# Fitting a nanobody to a TipAS antibiotic-recognition domain

The starting design is a 119-residue nanobody with no reliably predicted position on its target, a TipAS antibiotic-recognition domain-containing protein from Actinomycetes. All structures and outcomes here are computed rather than measured, with each substitution judged by how a model rates the predicted interface.

Target sequence: MDVMLQGFNDAYEAEVVERWGRAAFEASNQWWHGKSVHQQLDWKSNAEALLTRWREIQEEGHEPDSVVAQEHAAVHLDWFAAIPGTPMHDGDEEKSAAMLLGAADQYESDPDFHLSFGGAAAARFAAAALRSHVQQH

Starting nanobody: QVQLVESGGGLVQPGGSLRLSCAASGFTIDDYGMYWVRQAPGKGPEWLSHMTAGGGLTKYTDSVKGRFTISRDNAKNTLYLQMNSLKPDDTAVYYCVALSLDDGIRLYWGQGTQVTVSS

Computed backbone of the complex, before any changes:
Amino acid sequence: MDVMLQGFNDAYEAEVVERWGRAAFEASNQWWHGKSVHQQLDWKSNAEALLTRWREIQEEGHEPDSVVAQEHAAVHLDWFAAIPGTPMHDGDEEKSAAMLLGAADQYESDPDFHLSFGGAAAARFAAAALRSHVQQH
Amino acid sequence: QVQLVESGGGLVQPGGSLRLSCAASGFTIDDYGMYWVRQAPGKGPEWLSHMTAGGGLTKYTDSVKGRFTISRDNAKNTLYLQMNSLKPDDTAVYYCVALSLDDGIRLYWGQGTQVTVSS
């Protein structure tokens, strides 16, 4: 799992501020640093499980627009929404769709994400499913 | 300990309305993804509606879009499903479901409330 997906911290301030603004960084940073070390490790473990479930669904032969895949897309959306400062948390529908599509693009194109998903096929499947989720919105 | 308790089900005539409630305890409803799911006799579960953590985004399946409305009251820590224009096909047990990200990825289910739409 890429460090950028494991939570917000001081090392990523400039990137978060540029994409989402100072208030978003401050909200997510306070939230992250309010966690114990154990809670931070649990969050990272949950993120890994999120991506592993995409691989399982893909290997089981489901289509990206299937009920099984779209249920997991909803879980993925909820994962973002749990982070204060994200548009999903704030209820901004247009920015939430843009963030999901941006995540899908990164998952499809970035070799570090391919490793995190356990393979390029799983990452591309997740990207397709998230794009489908936005369209069904 | 996480608990979800649904209420507000019952017998209603076609075209009628009901409001289901889901009282949550052991967690703050605003921090969780919340769902309504129903299961009709002889059918698999149907995931009807979803409200994200923070409450900003909602989604509905096509069969209930325009008739059902998901909402929450954070002060009462309660999720609602307003059901209008009810049809016999809406007869089912209705469940409130919470997605927890606190200790693994887990779904917590209520015990369900029966809705029967019949003359």

Numbering runs sequentially along each chain and follows no antibody scheme. CDR1, CDR2 and CDR3 are the nanobody's binding loops. Each variant is made from, and compared with, the best design so far, called the current lead.

## CDR3 and the CDR2 flank

What does Leu101Phe, in CDR3, do to the starting design?

Prediction: The variant is expected to be a stronger binder and becomes the current lead. The nanobody now takes a defined position, with Phe101 against target Trp43, Val75, Asp78 and Trp79 and its backbone hydrogen-bonded to target Asn46. A broad, flat ring probably fits this tryptophan-lined site better than branched leucine does.

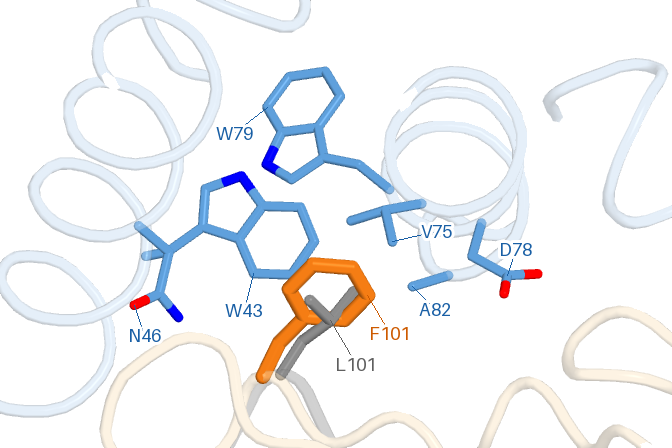
Leu101Phe, with the old side chain in gray, the new one in orange, and target Trp43, Asn46, Val75, Asp78 and Trp79 in blue. Only one of the repeated predictions is pictured each time, with dashes for its possible hydrogen bonds; the description keeps to bonds found in a majority of the models.

How does Leu57Ile, in CDR2, compare with the current lead?

Prediction: It underperforms in silico. Binder Leu57 rests against target Leu77, Met88, Gly91 and Glu93, whereas the isoleucine variant cannot be placed reliably. The two side chains are equal in size, so shape is the likely cause: isoleucine branches right beside the backbone and may not reach the same surface.

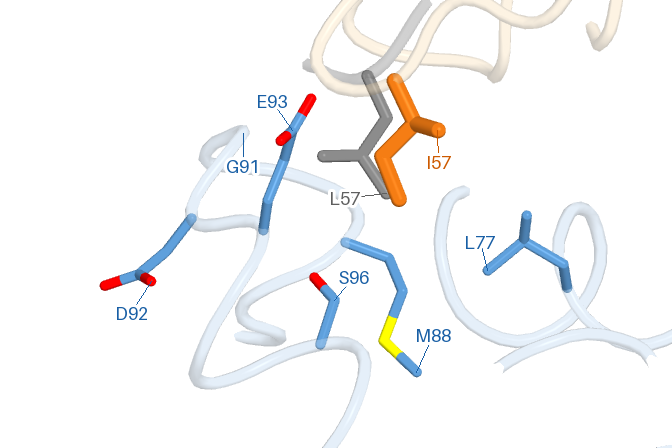
Leu57Ile beside target Leu77, Met88, Gly91 and Glu93.

What follows from Lys59Gly, further along CDR2?

Prediction: The predicted effect is strongly negative. Binder Lys59 lies along target Leu77 and His137, and with glycine the complex loses its defined arrangement. Lysine carries a long hydrocarbon stem as well as a charge. Removing it plausibly costs packing and loosens the backbone.

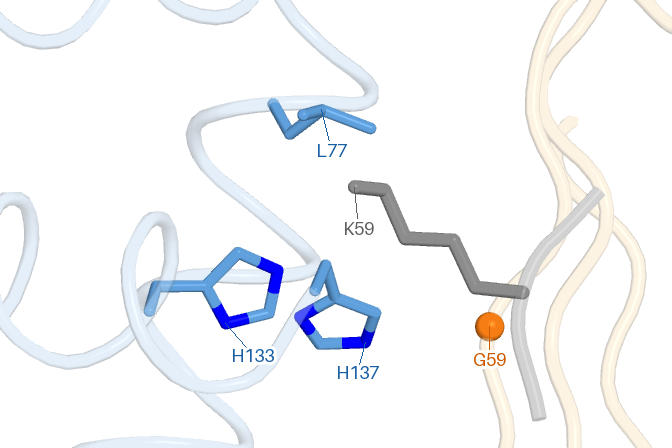
Lys59Gly with target Leu77, His133 and His137.

## CDR1 and the neighbouring loops

What happens when CDR1 and CDR2 change together in Gly33Ser + His50Tyr + Gly54Pro?

Prediction: A much weaker binder is expected. In the current lead, binder His50 presses against target Asp78 and hydrogen-bonds to it, while binder Gly33 and Gly54 graze target Asp78 and His89, respectively. The variant finds no dependable placement. Loss of the histidine's hydrogen bond, crowding by serine and backbone strain from proline are all possible, but their effects cannot be separated.

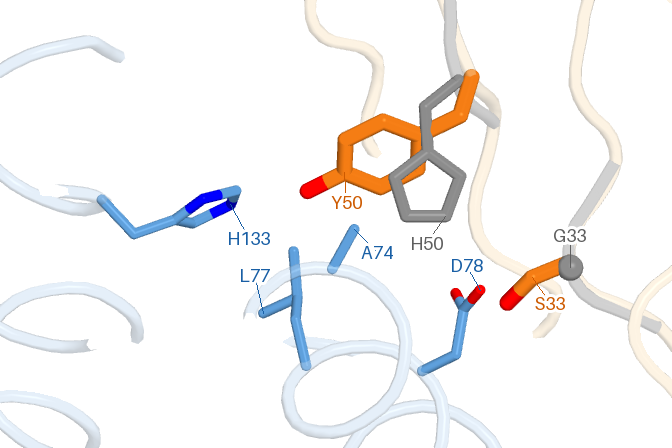
His50Tyr and Gly33Ser, overlaid on the earlier design's pose, near target Ala74, Leu77, Asp78 and His133.

How does the single CDR1 substitution Gly33Tyr fare?

Prediction: Its predicted effect is negative. Binder Gly33 sits just within reach of target Asp78, and with tyrosine the nanobody's position becomes uncertain. Glycine has only a hydrogen for a side chain, so the surfaces may approach too closely here to admit a ring.

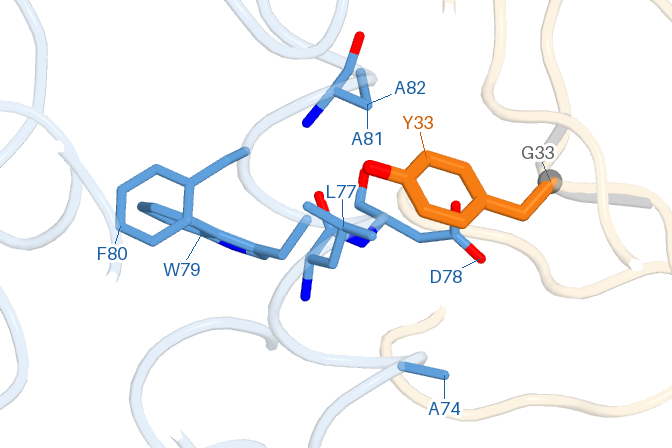
Gly33Tyr, superimposed on the earlier design's pose, among target Ala74, Leu77, Asp78, Trp79 and Ala81.

What is the effect of Ile105Thr in CDR3?

Prediction: This variant is expected to be a weaker binder. Binder Ile105 nestles against target Asn46, Ala49 and Leu50, but no clear arrangement emerges with threonine. Threonine keeps the branch near the backbone while being shorter and more polar, which probably makes it a poorer cover for this largely nonpolar patch.

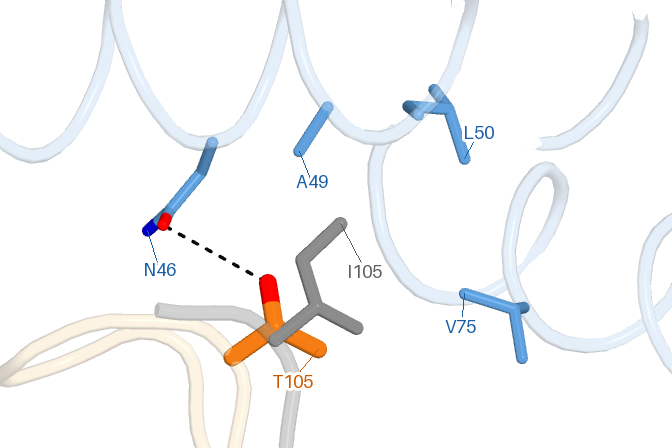
Ile105Thr next to target Asn46, Ala49, Leu50 and Val75.

Does Gly56Thr, in CDR2, help or hurt?

Prediction: The variant underperforms in silico. Binder Gly56 skims the target stretch from Met88 to Gly91, and the threonine variant has no settled position. A branched side chain may crowd that stretch, or the binder's loop may need a bend that glycine adopts more easily.

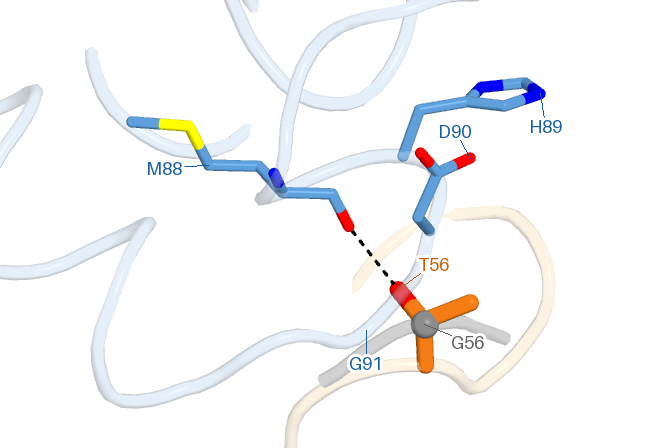
Gly56Thr alongside target Met88, His89, Asp90 and Gly91.

Back in CDR1, what does Gly33Asp do?

Prediction: It underperforms in silico by a wide margin. Glycine's light contact with target Asp78 gives way to a poorly defined complex. As with tyrosine, space is probably short, and a negative charge brought close to the target's aspartate could explain the larger penalty.

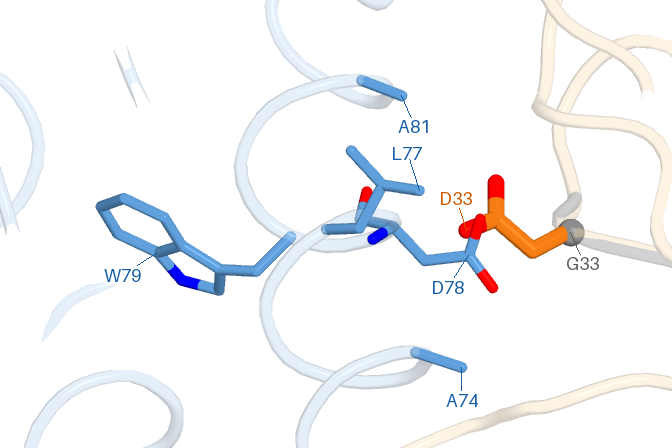
Gly33Asp, laid onto the earlier design's pose, with target Ala74, Leu77, Asp78, Trp79 and Ala81.

## Position 101 in CDR3

The current lead still carries only Leu101Phe. What comes of adding a hydroxyl to that ring with Phe101Tyr?

Prediction: The variant is expected to be a far weaker binder. Binder Phe101 sits among target Trp43, Val75, Asp78 and Trp79, yet tyrosine leaves the nanobody without a reliable placement. The site may have no room for the hydroxyl, or may bury it without a well-aligned hydrogen-bond partner.

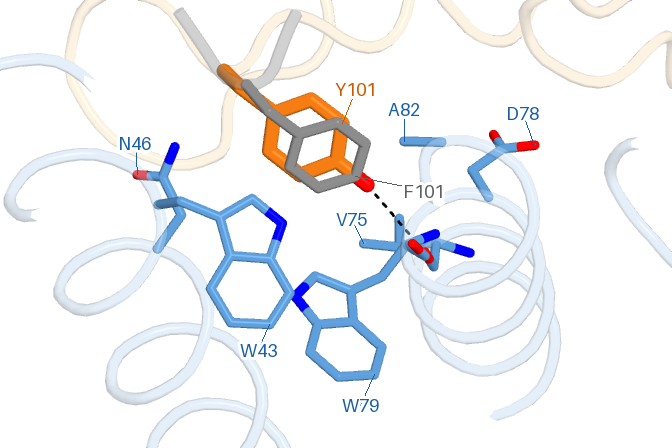
Phe101Tyr amid target Trp43, Asn46, Val75, Asp78 and Trp79.

What about a positive charge at the same position, Phe101Lys?

Prediction: The predicted effect is sharply negative, so phenylalanine stays. Lysine could in principle pair with target Asp78, but no well-defined complex appears once the ring's contacts are gone. Taken together, leucine, tyrosine and lysine suggest that this site prefers a side chain that is both aromatic and nonpolar.

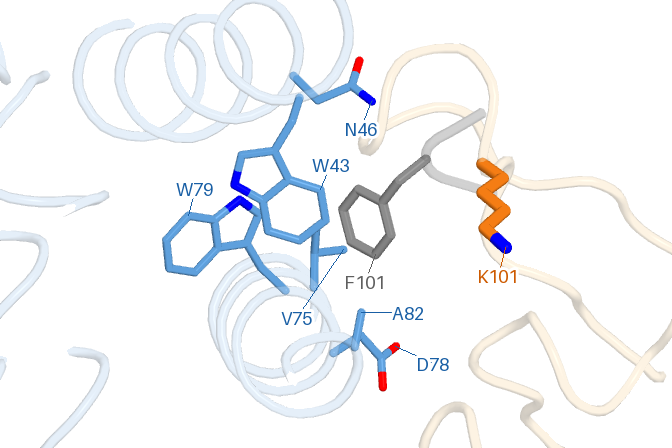
Phe101Lys with target Trp43, Val75, Asp78, Trp79 and Ala82.

## The CDR1 and CDR2 face

How does the design respond to Ala53Pro in CDR2?

Prediction: It greatly outperforms the current lead in silico, and Pro53 is carried forward with Phe101. Binder Ala53 only brushes target Asp78, Ala81, Ala82 and His89. Proline gives up the faint histidine contact and sits firmly against the others. Its ring probably fills the shallow space over the target's small alanines, and its restricted backbone may also steady the loop.

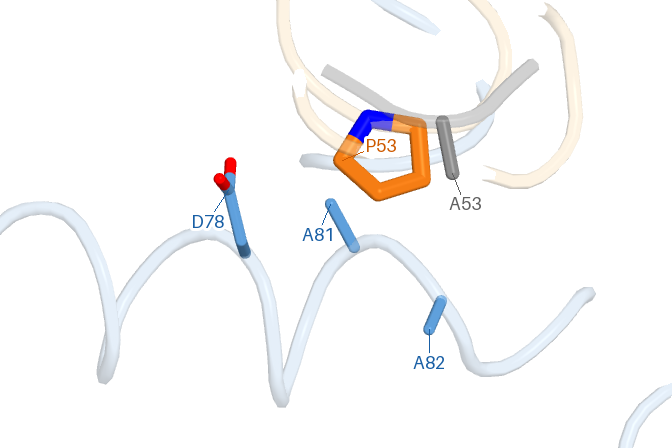
Ala53Pro facing target Asp78, Ala81 and Ala82.

What does Tyr35Ile, in CDR1, do to this new lead?

Prediction: A far weaker binder is expected. Binder Tyr35 leans on target Ala74 and hydrogen-bonds to target Asp78, while the isoleucine variant cannot be positioned with any certainty. Isoleucine is hydrophobic but has neither tyrosine's reach nor its hydroxyl, and either loss could matter.

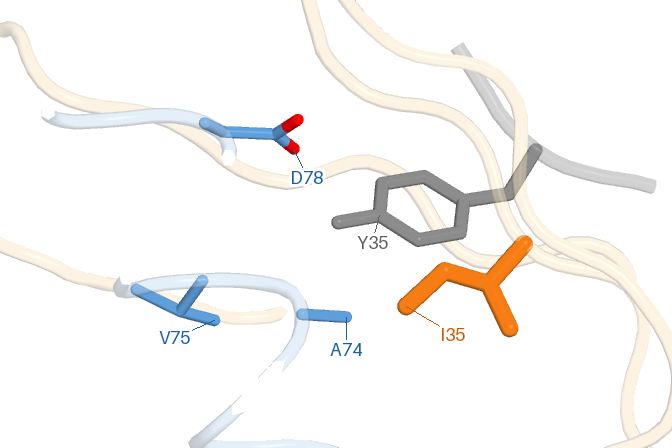
Tyr35Ile near target Ala74, Val75 and Asp78.

What results from a long, charged side chain in CDR2, Gly56Arg?

Prediction: The predicted effect is large and negative. Where glycine lightly meets target Met88 through Gly91, arginine makes closer contact with target Asp90 and Gly91. Elsewhere, however, binder Leu57 and Lys59 lose their packing against target Leu77, and binder Phe101 loses its packing against target Trp43. Making room for arginine seems to shift the nanobody, so a local gain disturbs distant contacts. Together with the threonine result, this argues for glycine here.

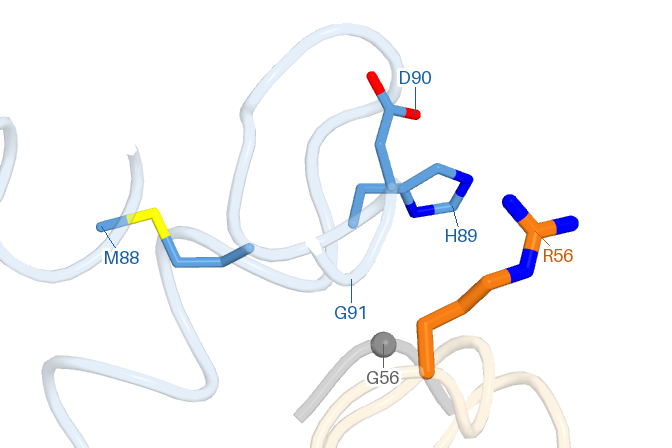
Gly56Arg beside target Met88, His89, Asp90 and Gly91.

How does Gly33Thr + Tyr35Gly + Leu99Ile, spanning CDR1 and CDR3, perform?

Prediction: It underperforms heavily in silico. All the replaced residues meet target Asp78: binder Gly33 faintly, Tyr35 through a hydrogen bond, and Leu99 through packing that extends to target Val75. The variant has no trustworthy placement. Losing tyrosine is a reasonable suspect given Tyr35Ile, but the other substitutions may contribute too.

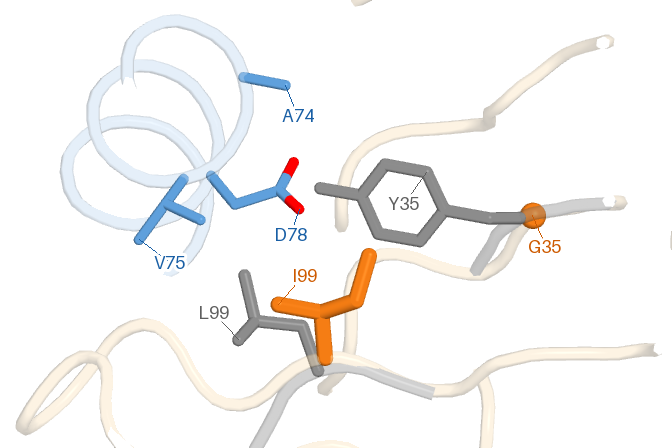
Leu99Ile and Tyr35Gly, overlaid on the earlier design's pose, with target Ala74, Val75 and Asp78.

## The CDR3 edge near target Asp42

What is expected of Asp103Pro in CDR3?

Prediction: The variant is expected to be a weaker binder. Binder Asp103 lies close to the like charge of target Asp42. Proline removes that pairing and grazes target Asp42 and Asn46, but binder Asp102 now comes near target Asp42 instead. The repulsion appears simply to move, perhaps because proline reshapes the loop.

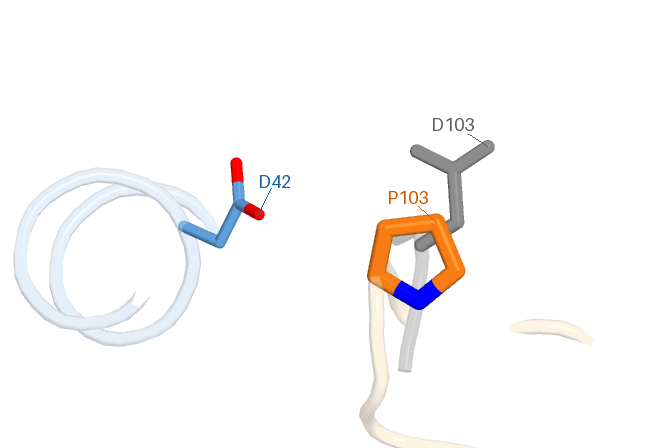
Asp103Pro opposite target Asp42.

How does Tyr32Asn + Asp103Arg + Leu107Lys, in CDR1 and CDR3, compare with the current lead?

Prediction: The predicted effect is positive, and all three substitutions are kept. Binder Arg103 lightly touches target Asp42, replacing a like charge with an opposite one. Binder Lys107 just reaches target Glu71 and Val75, where leucine has no persistent contact, and position 32 makes none before or after. Binder Ile105 also regains packing against target Ala49. Better charge matching with the acidic target residues is a plausible explanation, but the new charged contacts are faint and no substitution can be credited alone.

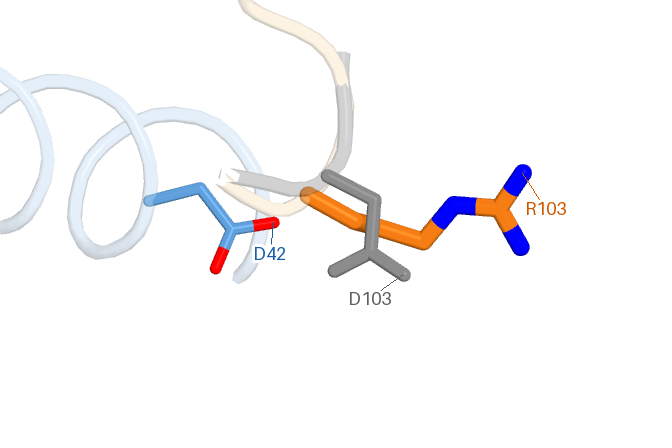
Asp103Arg with target Asp42.

## The interface as a whole

The best design overall is Tyr32Asn + Ala53Pro + Leu101Phe + Asp103Arg + Leu107Lys. Its interface is confidently predicted, and it is expected to be a much stronger binder than the starting design.

Final nanobody: QVQLVESGGGLVQPGGSLRLSCAASGFTIDDNGMYWVRQAPGKGPEWLSHMTPGGGLTKYTDSVKGRFTISRDNAKNTLYLQMNSLKPDDTAVYYCVALSFDRGIRKYWGQGTQVTVSS

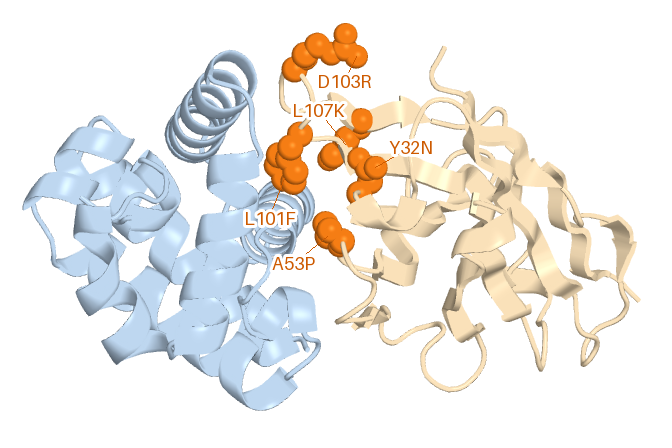
The whole final complex, with the target in pale blue, the binder in pale orange and the side chains that differ from the start as orange spheres.

The predictions favor a binder built around the target helix that carries Asp78. Binder Tyr35 and His50 hydrogen-bond to that aspartate, while Pro53, Leu99 and Phe101 pack around it. The gains traced to single substitutions are a nonpolar aromatic ring at position 101, against target Trp43 and Trp79, and a compact, rigid proline at position 53, over target Ala81 and Ala82.

Around this core, the predictions favor leucine at binder position 57 and a long side chain such as lysine at 59, both against target Leu77, and hydrophobic isoleucine at 105, against target Ala49 and Leu50. In the final model, binder framework residue Trp47 also hydrogen-bonds to target Glu71, and the backbones of binder Phe101 and Gly104 do so to target Asn46. Positive residues facing target Asp42 and Glu71 appear suitable, though the evidence comes from a combined variant.

The predictions disfavor replacing binder Gly33 or Gly56, putting a polar or charged group at 101, and shortening Tyr35, Lys59 or Ile105. They also disfavor proline at 103 and isoleucine at 57, so neither added rigidity nor a conservative swap can be assumed safe on this target.